The starting design is a nanobody directed at a lipocalin/cytosolic fatty-acid binding domain-containing protein from Obtectomera. All structures and effects on binding described here are computed, not measured, and reflect how a predictive model judges the interface.

Target sequence: MAYLGKQYKYVRSENFEEFVNSCGLSEEQAKGYINFKPCQKLMKDGDRYVYTTTSDQWNRELVFKSGVEFDERIGDFDSKTVITVDGNVMTQVQKFDDGKVITFKREFNGNDLVVTITNSSWDGVAKRFYKV

Starting nanobody: QVQLVESGGGLVQTGDSLRLSCAASGRTDKIVVMGWFRQAPGKERELVAAIELRTPTIYYADFAKGRFTISRDNAKNMLYLRMSSLKPEDTAVYYCAADAEPPPGFLGFDFDYWGQGTQVTVSS

Predicted complex (target, then binder):
Amino acid sequence: MAYLGKQYKYVRSENFEEFVNSCGLSEEQAKGYINFKPCQKLMKDGDRYVYTTTSDQWNRELVFKSGVEFDERIGDFDSKTVITVDGNVMTQVQKFDDGKVITFKREFNGNDLVVTITNSSWDGVAKRFYKV
Amino acid sequence: QVQLVESGGGLVQTGDSLRLSCAASGRTDKIVVMGWFRQAPGKERELVAAIELRTPTIYYADFAKGRFTISRDNAKNMLYLRMSSLKPEDTAVYYCAADAEPPPGFLGFDFDYWGQGTQVTVSS
């Protein structure tokens, strides 16, 4: 898979602030997420993936198996999360205790990455755009 | 209600390795993130590495990547930092820290619980 190991840099968003405001976060948490514009990279290591996000101050590494549920904390909320990698598409589904479902669909198309974001409690669609 | 006690600091030479340990005690059942920070004289305290206790997520500062490894021992309530290829610029007081909530947006870490620190000095 040719996109593995490439570092995708943030370009722009559509409706992302509206998405974040739909999530029930505190004002401080929401501001943090709206302003968070890290680089992204996906690596494969055997039967596992390493998803890296990079900011000016640090690198975050998340290790997962495709299709295997894990616990994830987002602000004050806990999620049961599954990330599935199928070809050039990485789909992350976060399920919260209140029944809310948030989905990040990451499509790696050569030097471009498009992230499409939905929230079951919100009728919009957000997108974030990245390039190598 | 959470006490953190660091150990393992000392004087070493450039290129040496060192392992720092942090013993956590008290009401540790609510802790979801632990980390190591450092502060050199006249500088702001900065993240070295952090680990989430319930997700497979690790954070590293750029200077730590490839040289420092964070790990934990759940049975002993211990946090470790293995530092290799040490340089004089790694000279600092190293602090163990813990929190019940990871910071949102990943713009800085502001932990609730801190140890007293352990000095690491790397000579030329």
């Amino acid at each position: 898979m040719a996109y593995l190991g490439k570092q995708y840099k943030y370009v722009r968003s559509e409706n992302f602030e509206e998405f974040v405001n739909s999530c029930g976060l505190s004002e401080e948490q929401a501001k943090g997420y709206i302003n968070f514009k890290p680089c992204q990279k996906l690596m494969k290591d055997g039967d596992r993936y390493v998803y890296t996000t990079t900011s000016d101050q640090w690198n975050r590494e998340l290790v997962f198996k495709s299709g295997v549920e894990f616990d994830e904390r987002i602000g004050d909320f806990d999620s049961k999360t599954v990330i599935t990698v199928d070809g050039n598409v990485m789909t992350q589904v976060q399920k919260f205790d209140d029944g809310k479902v948030i989905t990040f669909k990451r499509e790696f198309n050569g030097n471009d990455l498009v992230v499409t974001i939905t929230n079951s409690s919100w009728d919009g669609v957000a997108k974030r755009f990245y390039k190598v | 209600q959470v006490q953190l006690v660091e150990s393992g600091g000392g004087l070493v030479q450039t290129g040496d390795s060192l392992r720092l340990s942090c013993a956590a005690s008290g009401r540790t059942d609510k802790i979801v993130v632990m980390g190591w920070f450092r502060q050199a004289p006249g500088k702001e305290r900065e993240l070295v590495a952090a680990i989430e206790l319930r997700t497979p997520t690790i954070y590293y500062a750029d200077f730590a990547k490839g040289r420092f490894t964070i790990s934990r021992d759940n049975a002993k309530n211990m946090l470790y930092l293995r530092m290799s290829s040490l340089k004089p610029e790694d000279t600092a007081v190293y602090y163990c820290a813990a929190d019940a909530e990871p910071p949102p947006g990943f713009l800085g870490f502001d932990f609730d619980y801190w140890g007293q620190g352990t000095q690491v000095t790397v000579s030329s």

Numbering runs sequentially along each chain, not by an antibody scheme. The binder's CDR2 and adjoining framework lie along a target strand, with binder P56, I58 and Y60 making backbone hydrogen bonds to target V63, E61 and N59, respectively. Binder L47, Y59, F106 and F109 gather around target W58, while CDR3 also reaches target F36 and R73.

## Round 1: T55->N

Binder T55, in CDR2, rests against target E72, and T55->N exchanges its hydroxyl and methyl for an amide. The variant is predicted to bind far worse, so the starting design remains the incumbent. No reliable pose emerges, leaving the new contacts unknown. Threonine's compact, branched shape may suit this spot beside the target's strands.

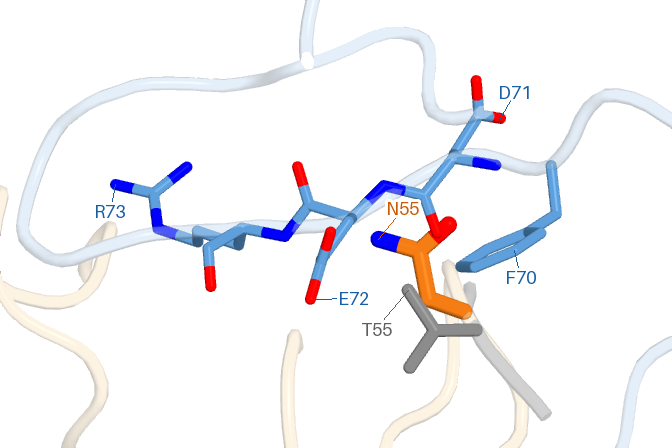
T55->N is overlaid on the earlier pose near target F70, D71, E72 and R73, with the old side chain gray, the new one orange and target residues blue. Throughout, dashed lines are the polar contacts of just the one model drawn; the text goes by what most predictions agree on, which may be fewer bonds.

## Round 2: E101->R

In CDR3, binder E101 sits near the similarly charged target D76, and E101->R reverses its charge. The modelled interaction is essentially unchanged, and the substitution is not kept. The arginine only grazes target D76, which suggests that this pairing is too peripheral for complementary charge to matter much.

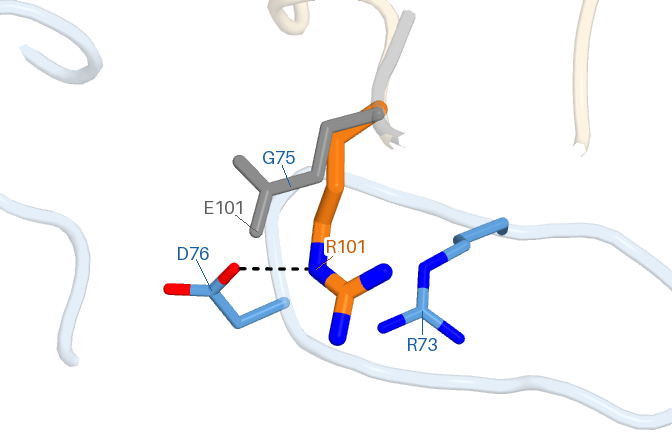
E101->R is shown with target R73, G75 and D76.

## Round 3: T57->Q and A100->E

T57->Q lengthens a CDR2 residue that lies against target R60, while A100->E puts an acid at a CDR3 position that only brushes target R73. Predicted binding falls sharply, and both are dropped. The model cannot place this variant with confidence. Glutamine may crowd the strand pairing, but its effect cannot be separated from that of the glutamate.

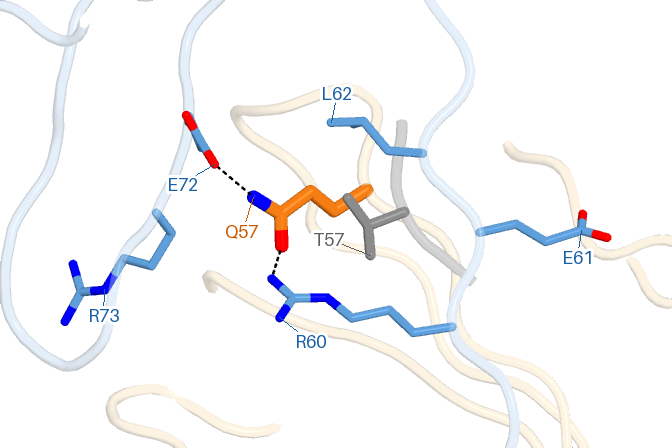
T57->Q appears with target R60, E61, L62, E72 and R73.

## Round 4: P102->S

Binder P102 leans on target R73 from CDR3, and P102->S replaces its rigid ring with a small polar side chain. This design is predicted to bind better and becomes the incumbent. Serine lies against the same arginine, so the contacts do not explain the gain. One possibility is that a small residue without proline's backbone constraint lets the loop settle more comfortably.

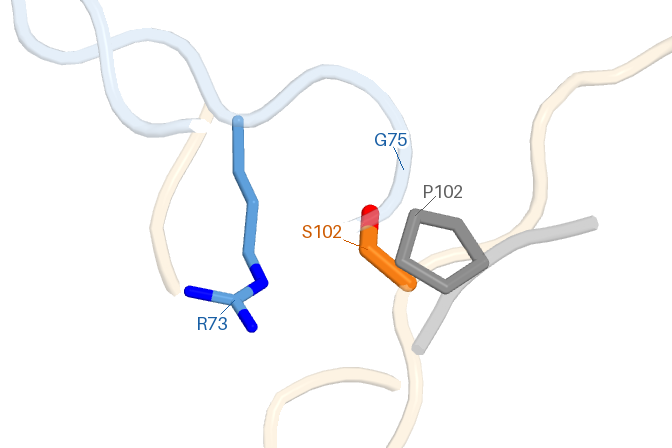
P102->S is drawn beside target R73 and G75.

## Round 5: T55->I and S102->Y

In the incumbent, binder T55 touches target E72 and hydrogen-bonds to the backbone of target R73, a residue that binder S102 also contacts. T55->I removes the threonine hydroxyl, and S102->Y introduces a large ring. The modelled interaction gets much weaker, and the incumbent stands. There is no dependable pose to inspect. Isoleucine keeps the branching but cannot make the side-chain hydrogen bond, a plausible cost, although tyrosine's bulk could also be responsible.

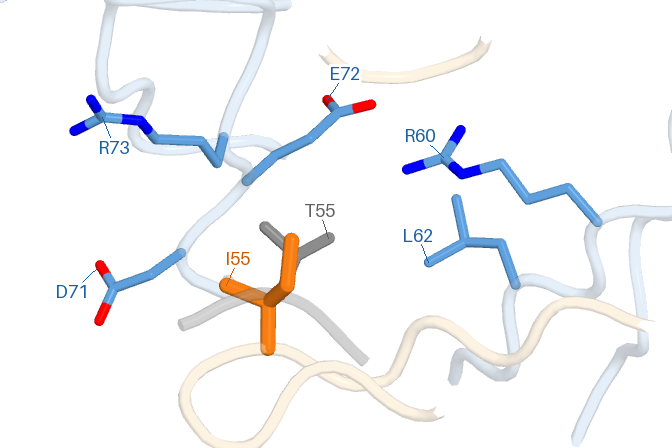
T55->I is shown among target R60, L62, D71, E72 and R73.

## Round 6: F106->N

Binder F106, in CDR3, now lies across target G32 and Y33 in a helix and F36 in the loop beyond. F106->N trades that aromatic ring for a small amide. Predicted binding improves, and the substitution joins S102 in the incumbent.

Binder N106 still touches target F36 and forms a backbone-to-backbone hydrogen bond with target G32. Binder P104 gains contact with target Q29 and Y33, and binder L107 with target G32, while binder S102 leaves target R73. Since the new bond uses the main chain, the benefit probably comes from a smaller residue letting the loop approach the helix, more than from the amide itself.

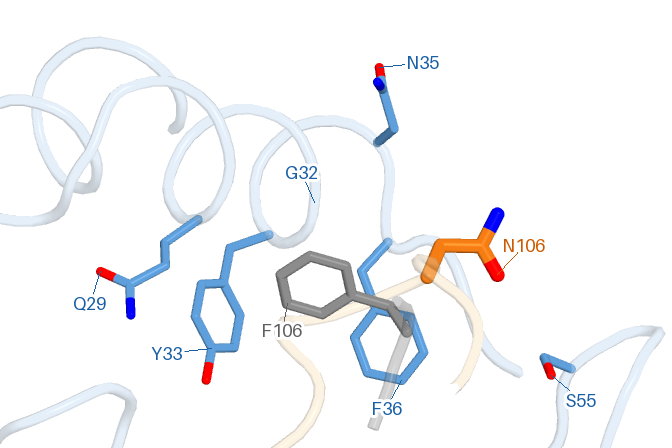
F106->N appears with target Q29, G32, Y33, N35, F36 and S55.

## Round 7: Y59->R and G105->R

Binder Y59, in CDR2, lies against target W58 and R60 and hydrogen-bonds to the latter. Binder G105, in CDR3, only skims target G32, Y33, F36 and W58. With Y59->R and G105->R together, the design is predicted to bind far worse, and neither is retained. Its placement on the target is uncertain. Losing the tyrosine's packing and bringing positive charge near target R60 are both plausible penalties, but the round does not isolate either substitution.

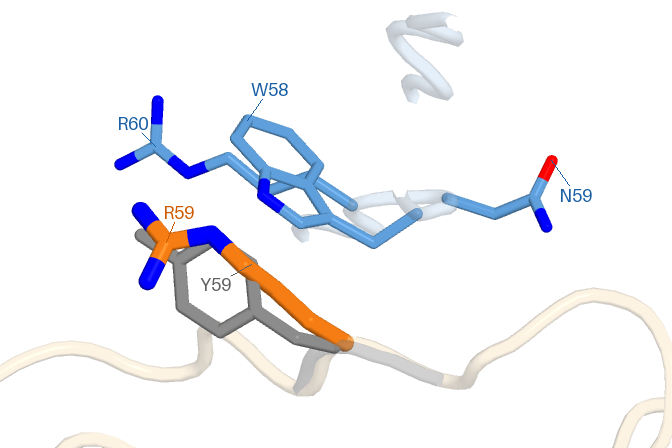
Y59->R is superimposed on the earlier pose beside target W58, N59 and R60.

## Round 8: T55->N

T55->N returns, now in the design carrying S102 and N106. The threonine it replaces contacts target E72 and hydrogen-bonds to the backbone of target R73. The modelled interaction gets weaker, so threonine stays.

This time there is a pose to read, in which the asparagine bonds to the backbone of target D71 instead. Binder S102 regains target R73, but binder R54 loses its packing against that arginine, and binder P56 separates from target F70. Moving the hydrogen bond seems to pull the neighboring CDR2 residues out of position.

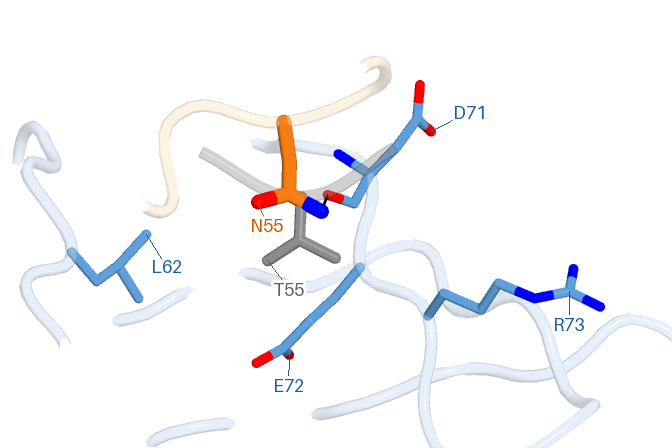
T55->N is drawn with target L62, D71, E72 and R73.

## Round 9: L107->R

Binder L107 rests on E28 and G32 of the target helix, and L107->R places a positive charge near that glutamate. The result is predicted to bind worse and is set aside. Arginine makes only glancing contact with target E28. Binder P104 also loses target Q29, and binder N106 gives up both its bond to target G32 and its contact with target F36. Nonpolar packing at this position apparently helps hold CDR3 against the helix in a way that opposite charge does not replace.

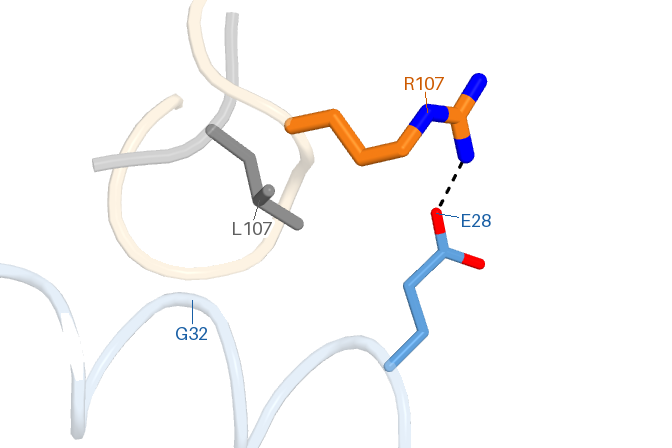
L107->R is shown next to target E28 and G32.

## Round 10: P56->M

Binder P56 nestles against target L62 and F70, with its backbone bonded to that of target V63. P56->M keeps the position hydrophobic but makes it longer and more flexible. A large loss in predicted binding follows, and proline is retained. No trustworthy pose is available, but the compact ring probably both fits this patch and shapes CDR2 for strand pairing.

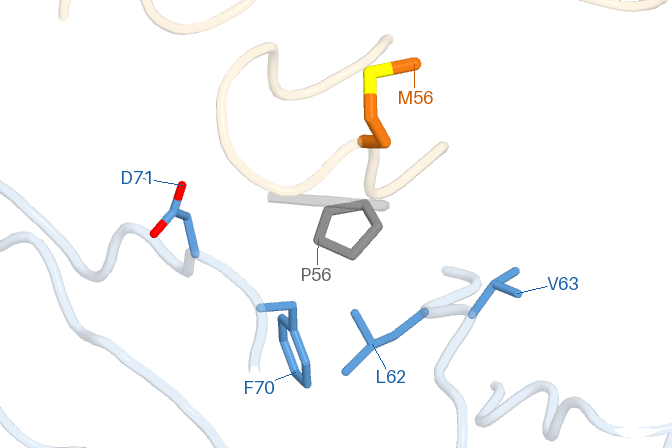
P56->M is overlaid on the earlier pose with target L62, V63, F70 and D71.

## Round 11: R54->W

Binder R54, in CDR2, forms a salt bridge with target D78 and lies against target R73 despite their shared charge. R54->W substitutes a bulky, neutral ring system. The modelled interaction becomes far weaker, leaving the incumbent in place. The variant has no well-defined position on the target. The salt bridge may be worth more than any relief from repulsion, or tryptophan may simply not fit.

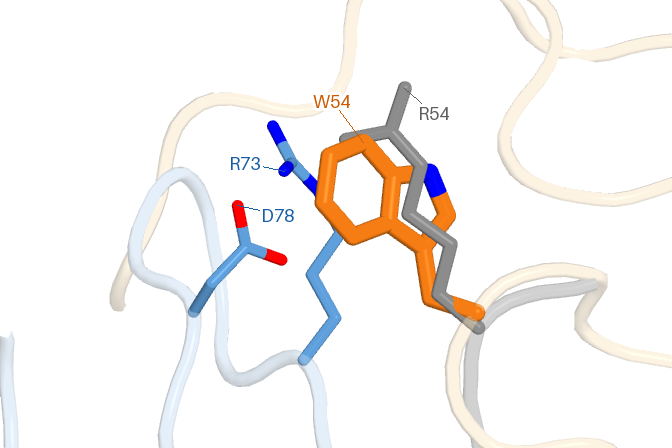
R54->W is laid onto the earlier pose near target R73 and D78.

## Round 12: G105->Y and N106->L

G105->Y adds a ring where the binder only lightly meets target G32, Y33, F36 and W58. N106->L changes its neighbor, which touches target F36 and shares a backbone hydrogen bond with target G32. The pair is predicted to bind better, and both enter the incumbent.

Binder Y105 settles against target Y33, F36 and W58, while binder L106 covers target Q29, G32 and Y33. Elsewhere, binder T57 gains target E61 and L62, and binder E101 hydrogen-bonds to target Q29. Binder P104 leaves the helix, and binder P56 loses its bond to target V63. Filling the aromatic patch and covering the helix with a nonpolar side chain likely outweigh those losses, though neither substitution can be credited alone.

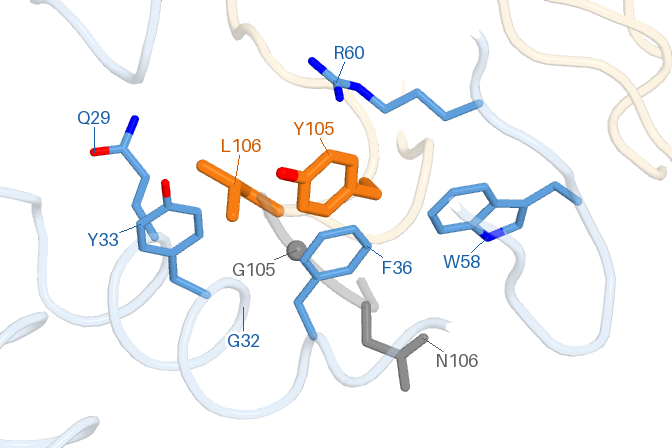
G105->Y and N106->L are shown with the old binder laid onto the new pose, among target Q29, G32, Y33, F36, W58 and R60.

## Round 13: S102->R and L107->M

At this stage, binder S102 makes a main-chain hydrogen bond with target G75, and binder L107 contacts target E28. S102->R and L107->M lengthen both side chains. Predicted binding declines, so neither is carried forward.

Binder R102 forms a salt bridge with target E28, and binder M107 meets target E28 and Q29. Target R60 gains a salt bridge from binder E52 and contact with binder Y105. However, binder E101 and L106 lose their interactions with target Q29, and binder P103 leaves target I74. The rearrangement of CDR3 may cost more than the new charge pairs return.

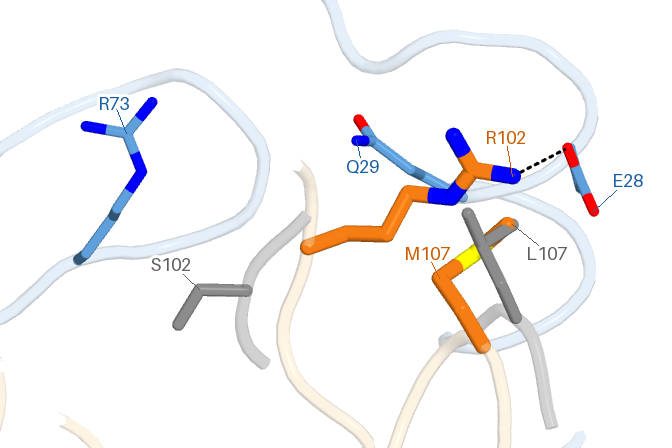
S102->R and L107->M appear with target E28, Q29 and R73.

## Round 14: V32->L and Y105->G

V32->L enlarges a CDR1 residue that touches target R73, while Y105->G removes the ring lying against target Y33, F36 and W58. The variant is predicted to bind much worse and is discarded.

Binder L32 finds no consistent contact, and binder G105 only brushes target W58. Binder R54 stops packing against target R73, and binder T57 loses target E61 and L62, although binder P56 recovers its bond to target V63 and binder L106 reaches target F36. The result fits an important role for the tyrosine, but disruption around target R73 could contribute as well.

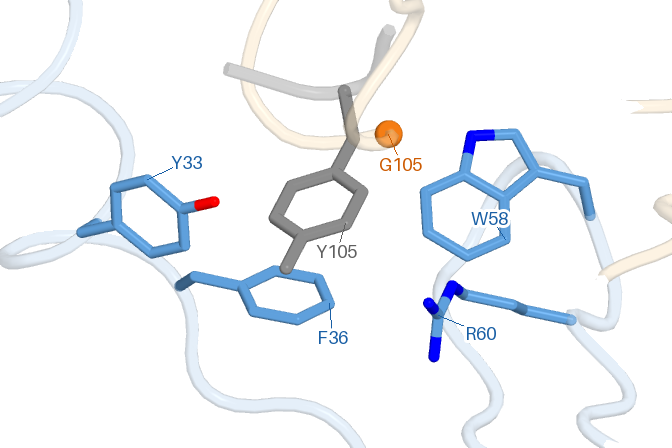
Y105->G is drawn with target Y33, F36, W58 and R60.

## Round 15: T57->A and E101->Q

T57->A trims a side chain that contacts target R60, E61 and L62. E101->Q neutralizes a residue hydrogen-bonded to target Q29. The modelled interaction gets stronger, and both substitutions are kept.

Binder A57 still meets target R60 and L62, whereas binder Q101 has no stable partner. Target R60 gains a salt bridge with binder E52 and contact with binder Y105, and the backbone bond between binder P56 and target V63 returns. Binder Y60 loses packing against target N59 and E61, along with a hydrogen bond to the latter. Alanine may let the strands sit together more easily, but removing the glutamate's charge may also help.

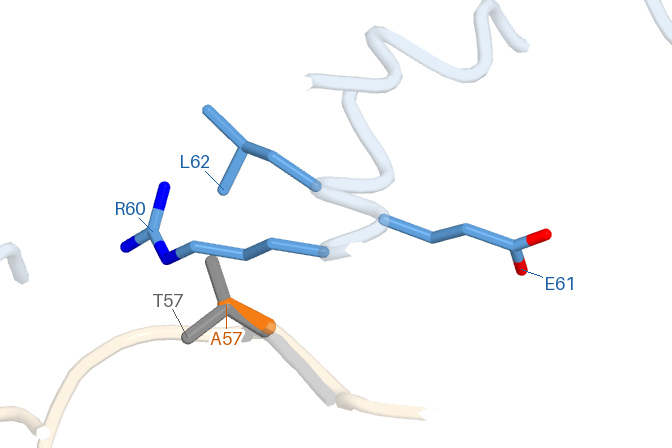
T57->A is shown beside target R60, E61 and L62.

## The resulting design and what the target favors

The design from round 15 is the best overall. It carries T57->A, E101->Q, P102->S, G105->Y and F106->L, has a confidently modelled interface, and is predicted to bind far better than the start.

Final nanobody: QVQLVESGGGLVQTGDSLRLSCAASGRTDKIVVMGWFRQAPGKERELVAAIELRTPAIYYADFAKGRFTISRDNAKNMLYLRMSSLKPEDTAVYYCAADAQSPPYLLGFDFDYWGQGTQVTVSS

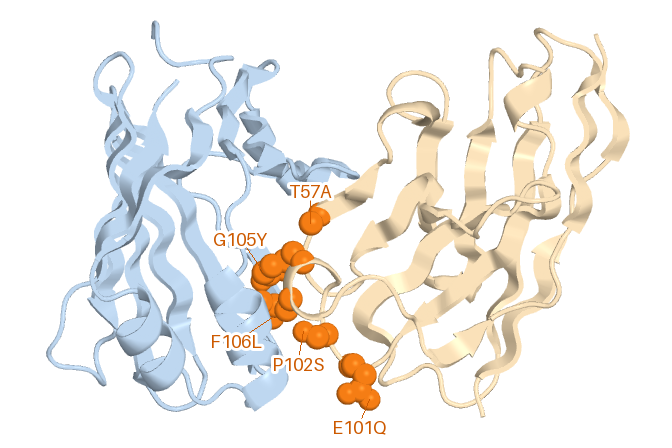
The whole final complex is shown with the target pale blue, the binder pale orange and the side chains that differ from the start as orange spheres.

The predictions favor a binder that pairs its backbone with the target strand from N59 to V63 and preserves the CDR2 side chains around it. That means binder R54 for the salt bridge to target D78, T55 for a hydrogen bond to the backbone of target R73, and P56 against target L62 and F70. Paired substitutions give less direct support for a small residue at binder position 57 and tyrosine at 59, both beside target R60, and for valine at binder position 32.

In CDR3, the predictions favor a small serine at 102 and mostly nonpolar coverage of the target's helix and aromatic patch. Binder Y105 lies against target F36 and W58, with binder F109 also on that tryptophan, while a residue smaller than phenylalanine at binder position 106 and leucine at 107 meet the helix. They argue against bulkier replacements at binder positions 54 to 57, and against adding arginine merely because a target acid is nearby: no variant with arginine at binder position 101, 102 or 107 improves predicted binding, even when a salt bridge forms.